# Designing a nanobody against ribonuclease P protein component

The target is the ribonuclease P protein component.

Target sequence: MPVTTLPVNKFPVQIGFSASTRRFPHATDRNRIKRLSREAWRLQKQELYDHLHAESRQLAVFLIYTDKKIADFSTLQAKISVILKQLKNSY

Starting nanobody, numbered sequentially along the chain: QVQLQESGGGLVQAGGSLRLSCAASGSIEDVDLITWYRQAPGKQREWVATMNDDGNTGYASSVEGRFTLSRDNAKNTVYLQMNSLKPEDTAVYYCNLYIDDEHYWGQGTQVTVSS

Modelled complex:
Amino acid sequence: MPVTTLPVNKFPVQIGFSASTRRFPHATDRNRIKRLSREAWRLQKQELYDHLHAESRQLAVFLIYTDKKIADFSTLQAKISVILKQLKNSY
Amino acid sequence: QVQLQESGGGLVQAGGSLRLSCAASGSIEDVDLITWYRQAPGKQREWVATMNDDGNTGYASSVEGRFTLSRDNAKNTVYLQMNSLKPEDTAVYYCNLYIDDEHYWGQGTQVTVSS
Repeated sequence: MPVTTLPVNKFPVQIGFSASTRRFPHATDRNRIKRLSREAWRLQKQELYDHLHAESRQLAVFLIYTDKKIADFSTLQAKISVILKQLKNSY
Repeated sequence: QVQLQESGGGLVQAGGSLRLSCAASGSIEDVDLITWYRQAPGKQREWVATMNDDGNTGYASSVEGRFTLSRDNAKNTVYLQMNSLKPEDTAVYYCNLYIDDEHYWGQGTQVTVSS
């Protein structure tokens, strides 16, 4: 039987999303922050992933939401766009 | 102020296993990130593994598949299970908790892997 060995890292990026429990004590708010962040990342991640793949680099990213208020999606999407560009330029 | 104490280090033969513990003086359920670092003599501190509050984990490629990070909130303790140890894993291992822009460090525990 052929054996398929998956690479140790299937994608160039390991990503985790967090919202501060101290700043957002309600789980529903934290879950909403994480869902929005995950979606904003998903929609914009491809250029970073292609860059890291072309450079044979791997990255672990842990995003922590620290703003005092929950941003609307368009604001969060813009902030994540800036983070993605900074990561591409740094790695 | 959270105090951390690592334990479980020691001397082990290559291919062996160790489980490191990091006991916290208070609750860890509000911790934003849990991280293990290691530092071999004469080298810079190296990232090993991180877990966030959702249990999402990331591992350095040198340890992925061999090391597993876990937590037990009831015991306020973080673990690093280290399997298939290699001589290059020899280092002092440090536990770090990141809470609301503050980092808390343990004193480190020595791991020595003999060939």

Every structure and binding outcome here is a model's prediction, and none should be taken as an experimental result.

## CDR1 and CDR2 against the target's strands

What happens with N56L, which puts leucine in place of the binder's Asn56, a CDR2 residue resting on the target's Gly16? Computed binding is essentially unchanged, and the starting design stays the current lead. Leu56 only grazes the target's Val3, Ile15, Gly16 and Phe62, while the binder's Asp54 loses its salt bridge to the target's Arg38. The leucine probably buries too little surface to matter.

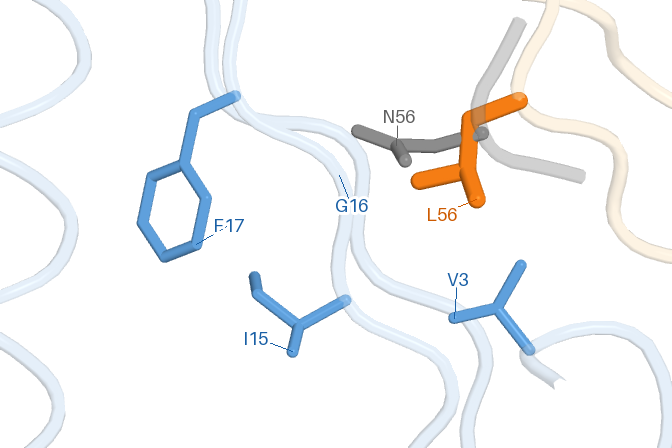
N56L near the target's Val3, Ile15, Gly16 and Phe17, with the old side chain in gray, the new one in orange and target residues in blue. Here and below, any dashes link polar atoms that lie close in one sampled model; a bond that most other predictions lack is treated as absent in the text.

The binder's Thr50 lies against the target's Phe62, so how does T50K fare? It is predicted to weaken binding and is not kept. The model finds no reliable placement for the variant. A long, charged lysine is probably a poor substitute for a compact side chain beside an aromatic ring.

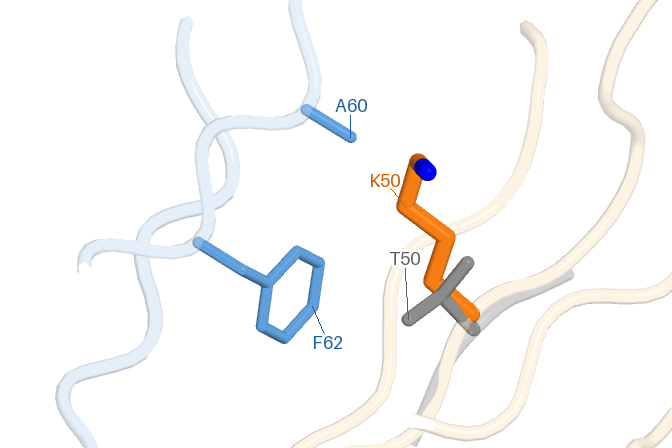
T50K with the target's Ala60 and Phe62.

What does L33N do in CDR1, where the binder's Leu33 sits on the target's Phe62 and Ile64? Computed binding goes down sharply, and the complex has no dependable geometry. Asparagine is close to leucine in size, but its polar amide likely finds no hydrogen-bond partner on these hydrophobic side chains.

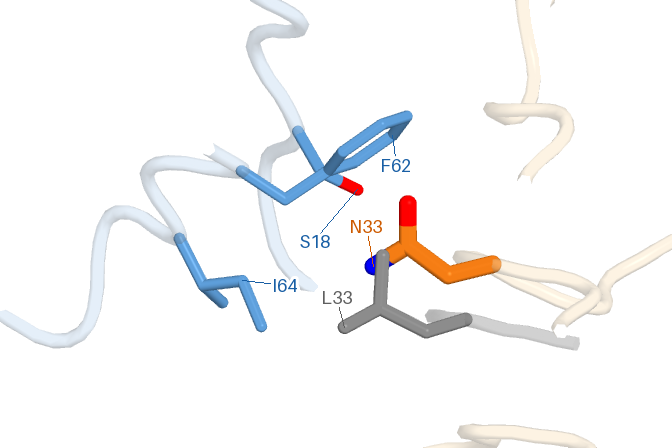
L33N with the target's Ser18, Phe62 and Ile64.

The binder's Asn52 hydrogen-bonds to the target's Ser18 and the backbone of Phe17, and also touches Phe62. What comes of N52M? The variant ranks lower, and its docking is uncertain. Methionine could in principle lie against an aromatic ring, but it cannot reproduce the amide's hydrogen bonds, which may explain the loss.

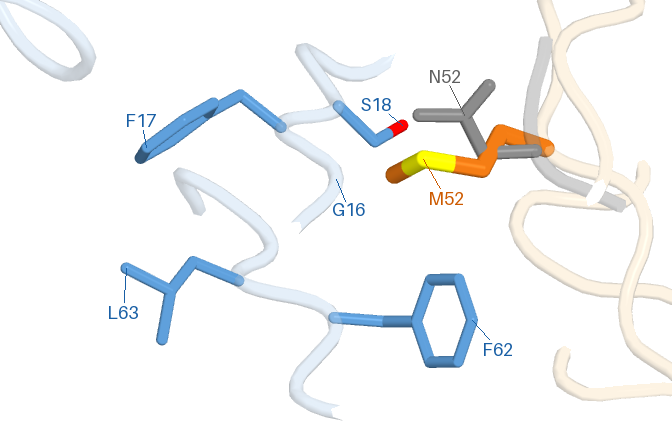
N52M among the target's Gly16, Phe17, Ser18 and Phe62.

And N52Y, which trades the same hydrogen-bonding asparagine for tyrosine? It is predicted to weaken binding greatly, with no trustworthy bound arrangement. Tyrosine can form hydrogen bonds, but its hydroxyl sits at the far end of a bulky ring. The site seems to need a short side chain close to the target's strand.

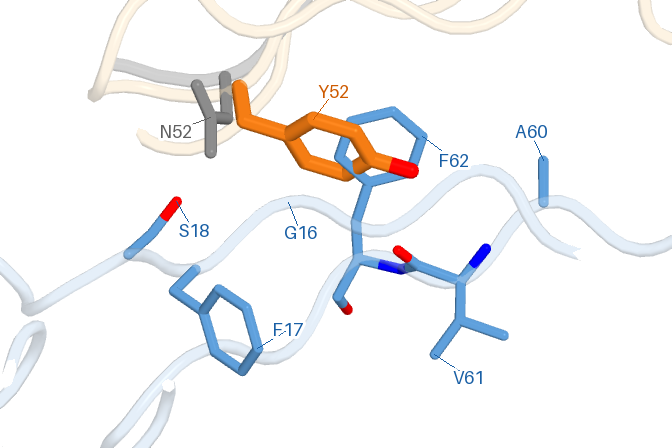
N52Y laid onto the earlier design's pose, near the target's Phe17, Ser18 and Phe62.

How does the target respond to L33I, which replaces the leucine on its Phe62 and Ile64 with an isomer? This variant ranks far lower, and the model cannot place it with confidence. Hydrophobicity alone is apparently not enough. Isoleucine branches closer to the backbone, so it may not fill the space as leucine does.

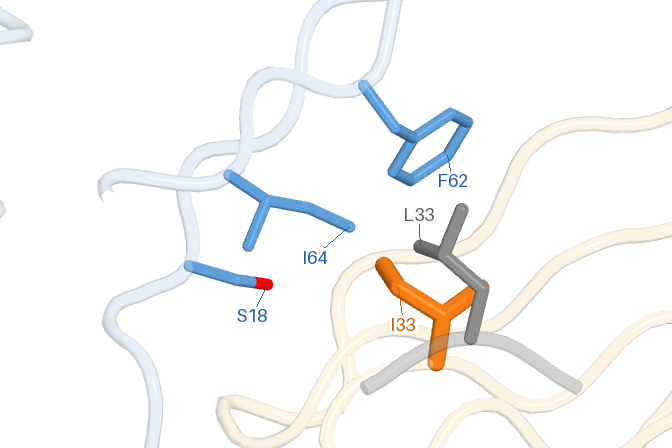
L33I with the target's Ser18, Phe62 and Ile64.

## The target's basic loop and helix

In CDR3, the binder's Ile99 leans on the target's Arg22, so what does I99M change? Computed binding holds about level, and the starting design remains the current lead. Met99 makes no consistent contact with the target, and the Asp54 salt bridge to Arg38 again disappears. Neither contact seems decisive.

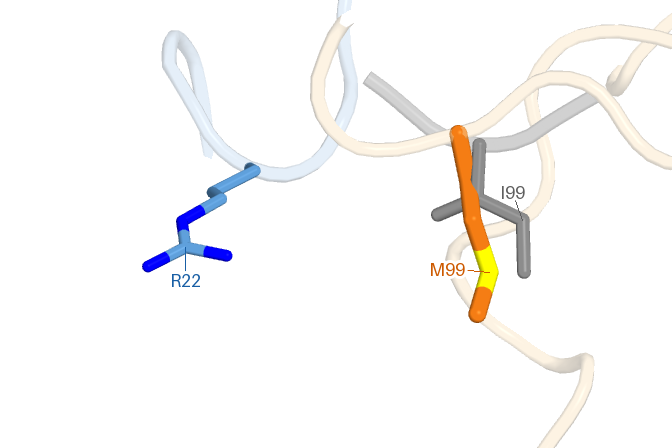
I99M beside the target's Arg22.

What about D54W, where the binder's aspartate lies against Lys34 on a target helix and forms salt bridges with both Lys34 and Arg38? Computed binding goes down steeply, and no convincing complex emerges. Tryptophan removes the negative charge facing these basic residues and adds considerable bulk. Either could be responsible.

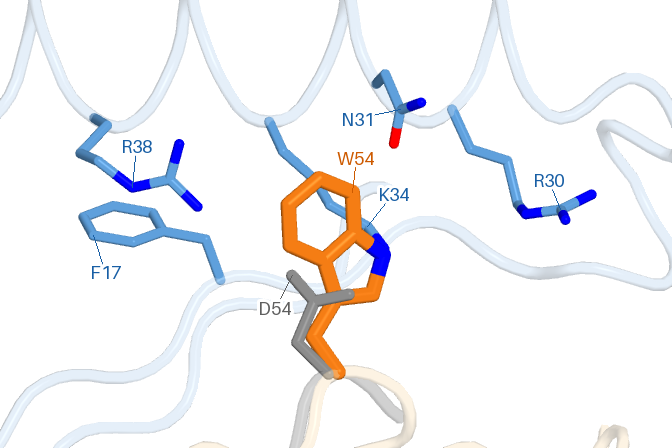
D54W laid onto the earlier design's pose, near the target's Arg30, Lys34 and Arg38.

The binder's Asp101 in CDR3 forms a salt bridge with the target's Arg23. What is the effect of D101L? It is predicted to strengthen binding, and the variant becomes the current lead. Leu101 gives up the salt bridge and settles against the target's Thr66. Exposed salt bridges often contribute little because water competes for both charges, so a nonpolar contact may be worth more here.

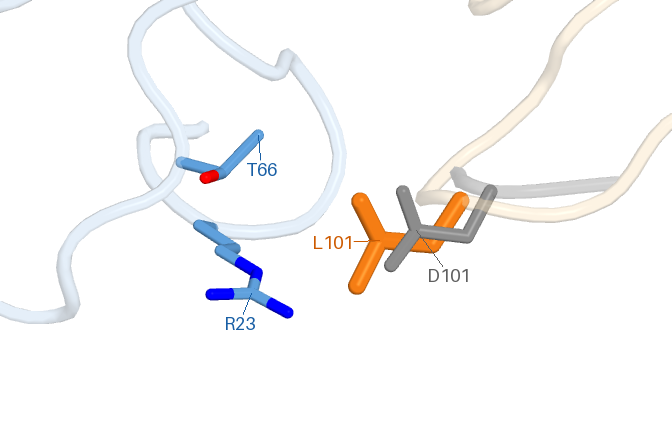
D101L with the target's Arg23 and Thr66.

Next door, the binder's Asp100 touches the target's Arg22 and pairs with the charge of Arg23. How does D100W compare with the current lead? It ranks much lower, with no well-defined binding mode. With Leu101 already in place, this substitution removes the remaining aspartate paired with Arg23, and the large indole ring may also crowd the loop.

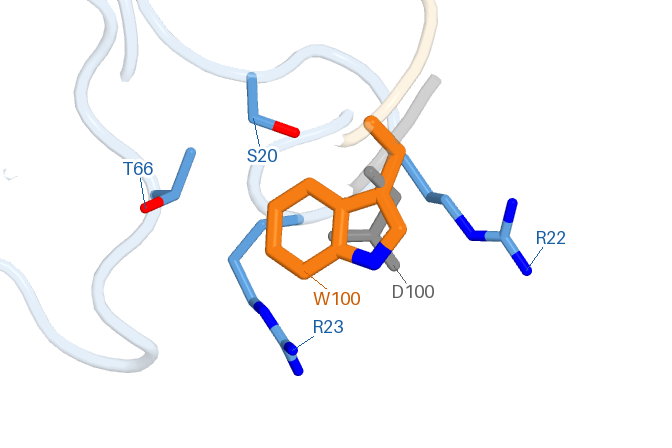
D100W with the target's Ser20, Arg22, Arg23 and Thr66.

## Around the target's Phe62 and Ser18

What follows from L33A, which trims the binder's leucine on Phe62 and Ile64 to a methyl group? Computed binding goes down a long way, and the nanobody's position becomes unreliable. Alanine is nonpolar, but probably too short to cover either target residue.

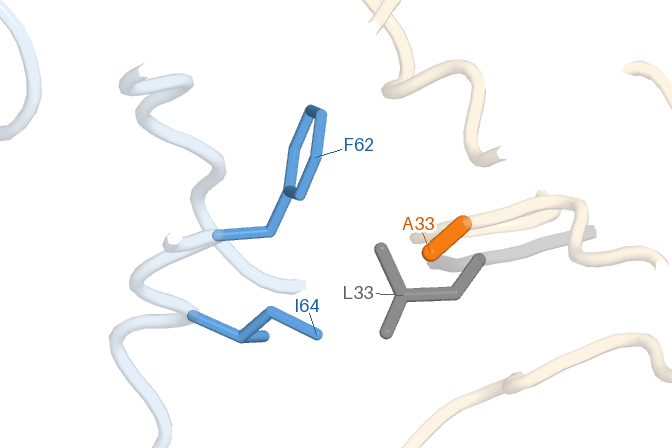
L33A with the target's Phe62 and Ile64.

The binder's Leu33 and Thr50 both meet the target's Phe62, and Leu33 also reaches Ile64. What if L33V and T50V are made together? The pair is predicted to weaken binding severely and yields no credible docking. Their effects cannot be separated, although valine is short and branches near the backbone, features that fit the earlier losses at position 33.

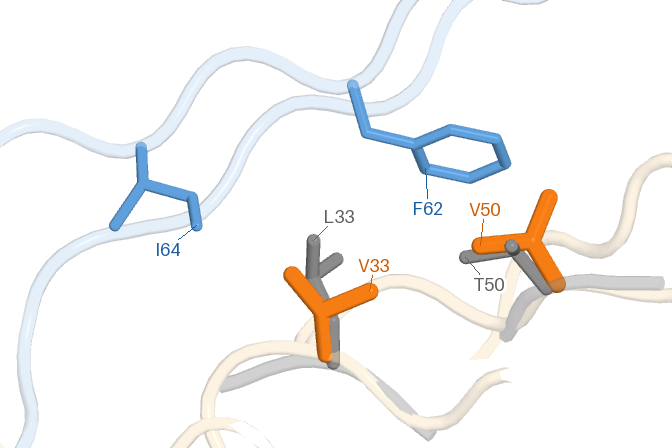
L33V and T50V laid onto the earlier design's pose, with the target's Phe62 and Ile64.

How does N52L combine with L101D? One replaces the binder's asparagine at Phe17, Ser18 and Phe62, and the other returns the leucine on Thr66 to aspartate. The variant ranks far below the current lead, and its placement is unresolved. Undoing D101L presumably costs something, but the starting design docks with Asp101. That points to Leu52, which lacks asparagine's short polar group, as the likely reason the pose is lost.

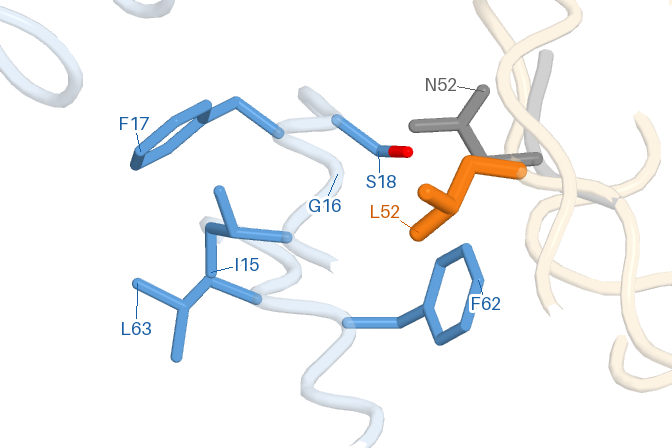
N52L laid onto the earlier design's pose, near the target's Phe17, Ser18 and Phe62.

The binder's Asp53 hydrogen-bonds to the target's Ser18 and forms a salt bridge with Lys34, while Leu101 rests on Thr66. Where do D53N and L101G take the design? Computed binding goes down heavily, and the model settles on no firm arrangement. Asparagine keeps aspartate's shape but drops its charge, and glycine removes the side chain that met Thr66. Either or both could account for the drop.

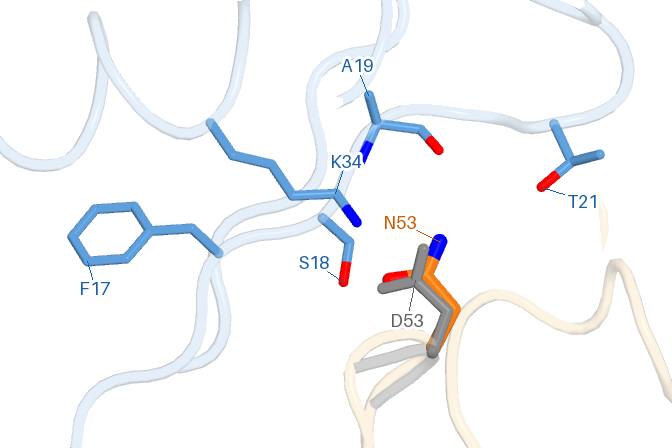
D53N laid onto the earlier design's pose, near the target's Ser18, Thr21 and Lys34.

What happens when L33V shortens the leucine on the target's Phe62 and Ile64, while D53E lengthens the aspartate at Ser18 and Lys34? The combination ranks much lower and has no dependable pose. Glutamate keeps the charge but may overshoot its partners. Since every variant that changes Leu33 fares poorly, this result says little about D53E alone.

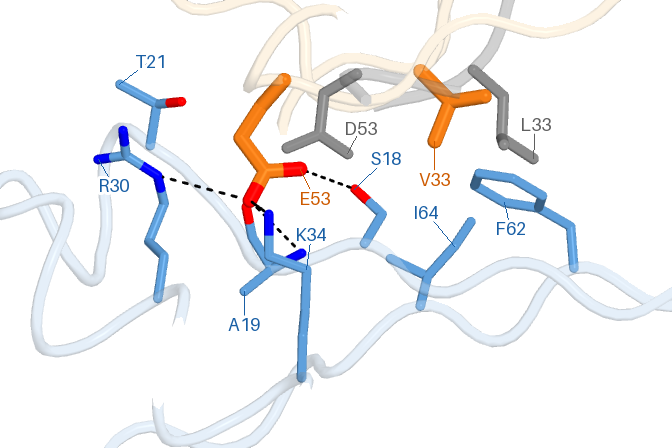
D53E and L33V with the target's Ser18, Lys34, Phe62 and Ile64.

## Along the target's Gln14 to Ala19

In the current lead, the binder's Asn56 only skims the target's Gly16, Phe17 and Phe62, and Gly58 just brushes Gln14 and Phe62. What do N56V and G58A do together? Computed binding goes up, and this variant takes over as the current lead.

Ala58 now sits against Gln14 and Phe62, while Val56 has only glancing contact with Ile15, Gly16 and Phe62. Elsewhere, the binder's Asp30 gains a salt bridge to the target's Arg22, and Asp54 loses its bridge to Arg38. The alanine's methyl group plausibly fills a small gap, but neither substitution is tested alone, so the gain belongs to the pair.

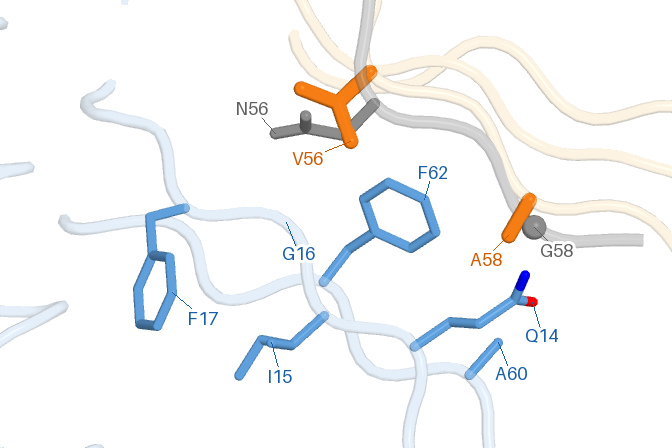
N56V and G58A with the target's Gln14, Ile15, Gly16 and Phe62.

The binder's Asp32 in CDR1 lies against the target's Ile64, so how does D32L turn out? It is predicted to strengthen binding and is carried forward in the new lead.

Leu32 rests on the target's Ser18 and Ala19, and the binder's Val56 now presses against Gln14. Meanwhile, the binder's Asp30 loses its contact and salt bridge with Arg22, and Asp100 loses its bridge to Arg23. Replacing an unpaired charge with a nonpolar side chain likely makes this spot easier to bury, enough to outweigh those losses.

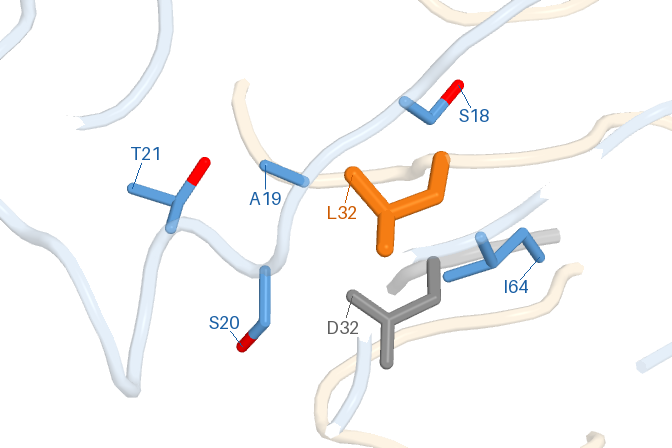
D32L with the target's Ser18, Ala19 and Ile64.

## The whole interface

The best design carries D32L, N56V, G58A and D101L. It ranks far higher than the starting nanobody, and its predicted interface is moderately confident.

Final sequence: QVQLQESGGGLVQAGGSLRLSCAASGSIEDVLLITWYRQAPGKQREWVATMNDDGVTAYASSVEGRFTLSRDNAKNTVYLQMNSLKPEDTAVYYCNLYIDLEHYWGQGTQVTVSS

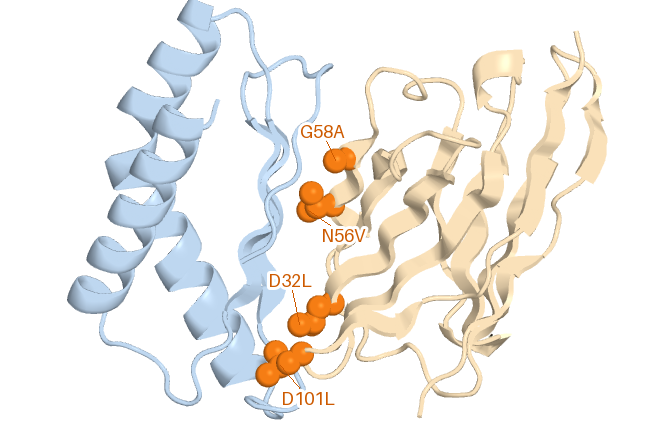
The final complex, with the target in pale blue, the binder in pale orange and the side chains that differ from the start as orange spheres.

The predictions favor close, well-shaped packing over the target's Phe62 and Ile64. The binder's Leu33 covers both, and none of its polar, smaller or differently branched replacements is tolerated. Compact Thr50, Asn52, Val56 and Ala58 surround Phe62, and Tyr98 meets Ile64. Asparagine is preferred at position 52, although its starting hydrogen bonds are absent from the final model, so its size may matter as much as its polarity.

Toward the target's helix, the modelled interface favors negative charge. The binder's Asp53 pairs with Lys34 and hydrogen-bonds to Ser18, while Asp54 pairs with Lys34 and, less consistently, Arg38. Leucine is favored over aspartate at position 32, against Ser18 and Ala19, and at position 101, against Arg23 and Thr66, with Asp100 retained beside Arg22. The predictions argue against lysine at position 50, larger side chains at 52, tryptophan at 54 or 100, and replacing Leu33.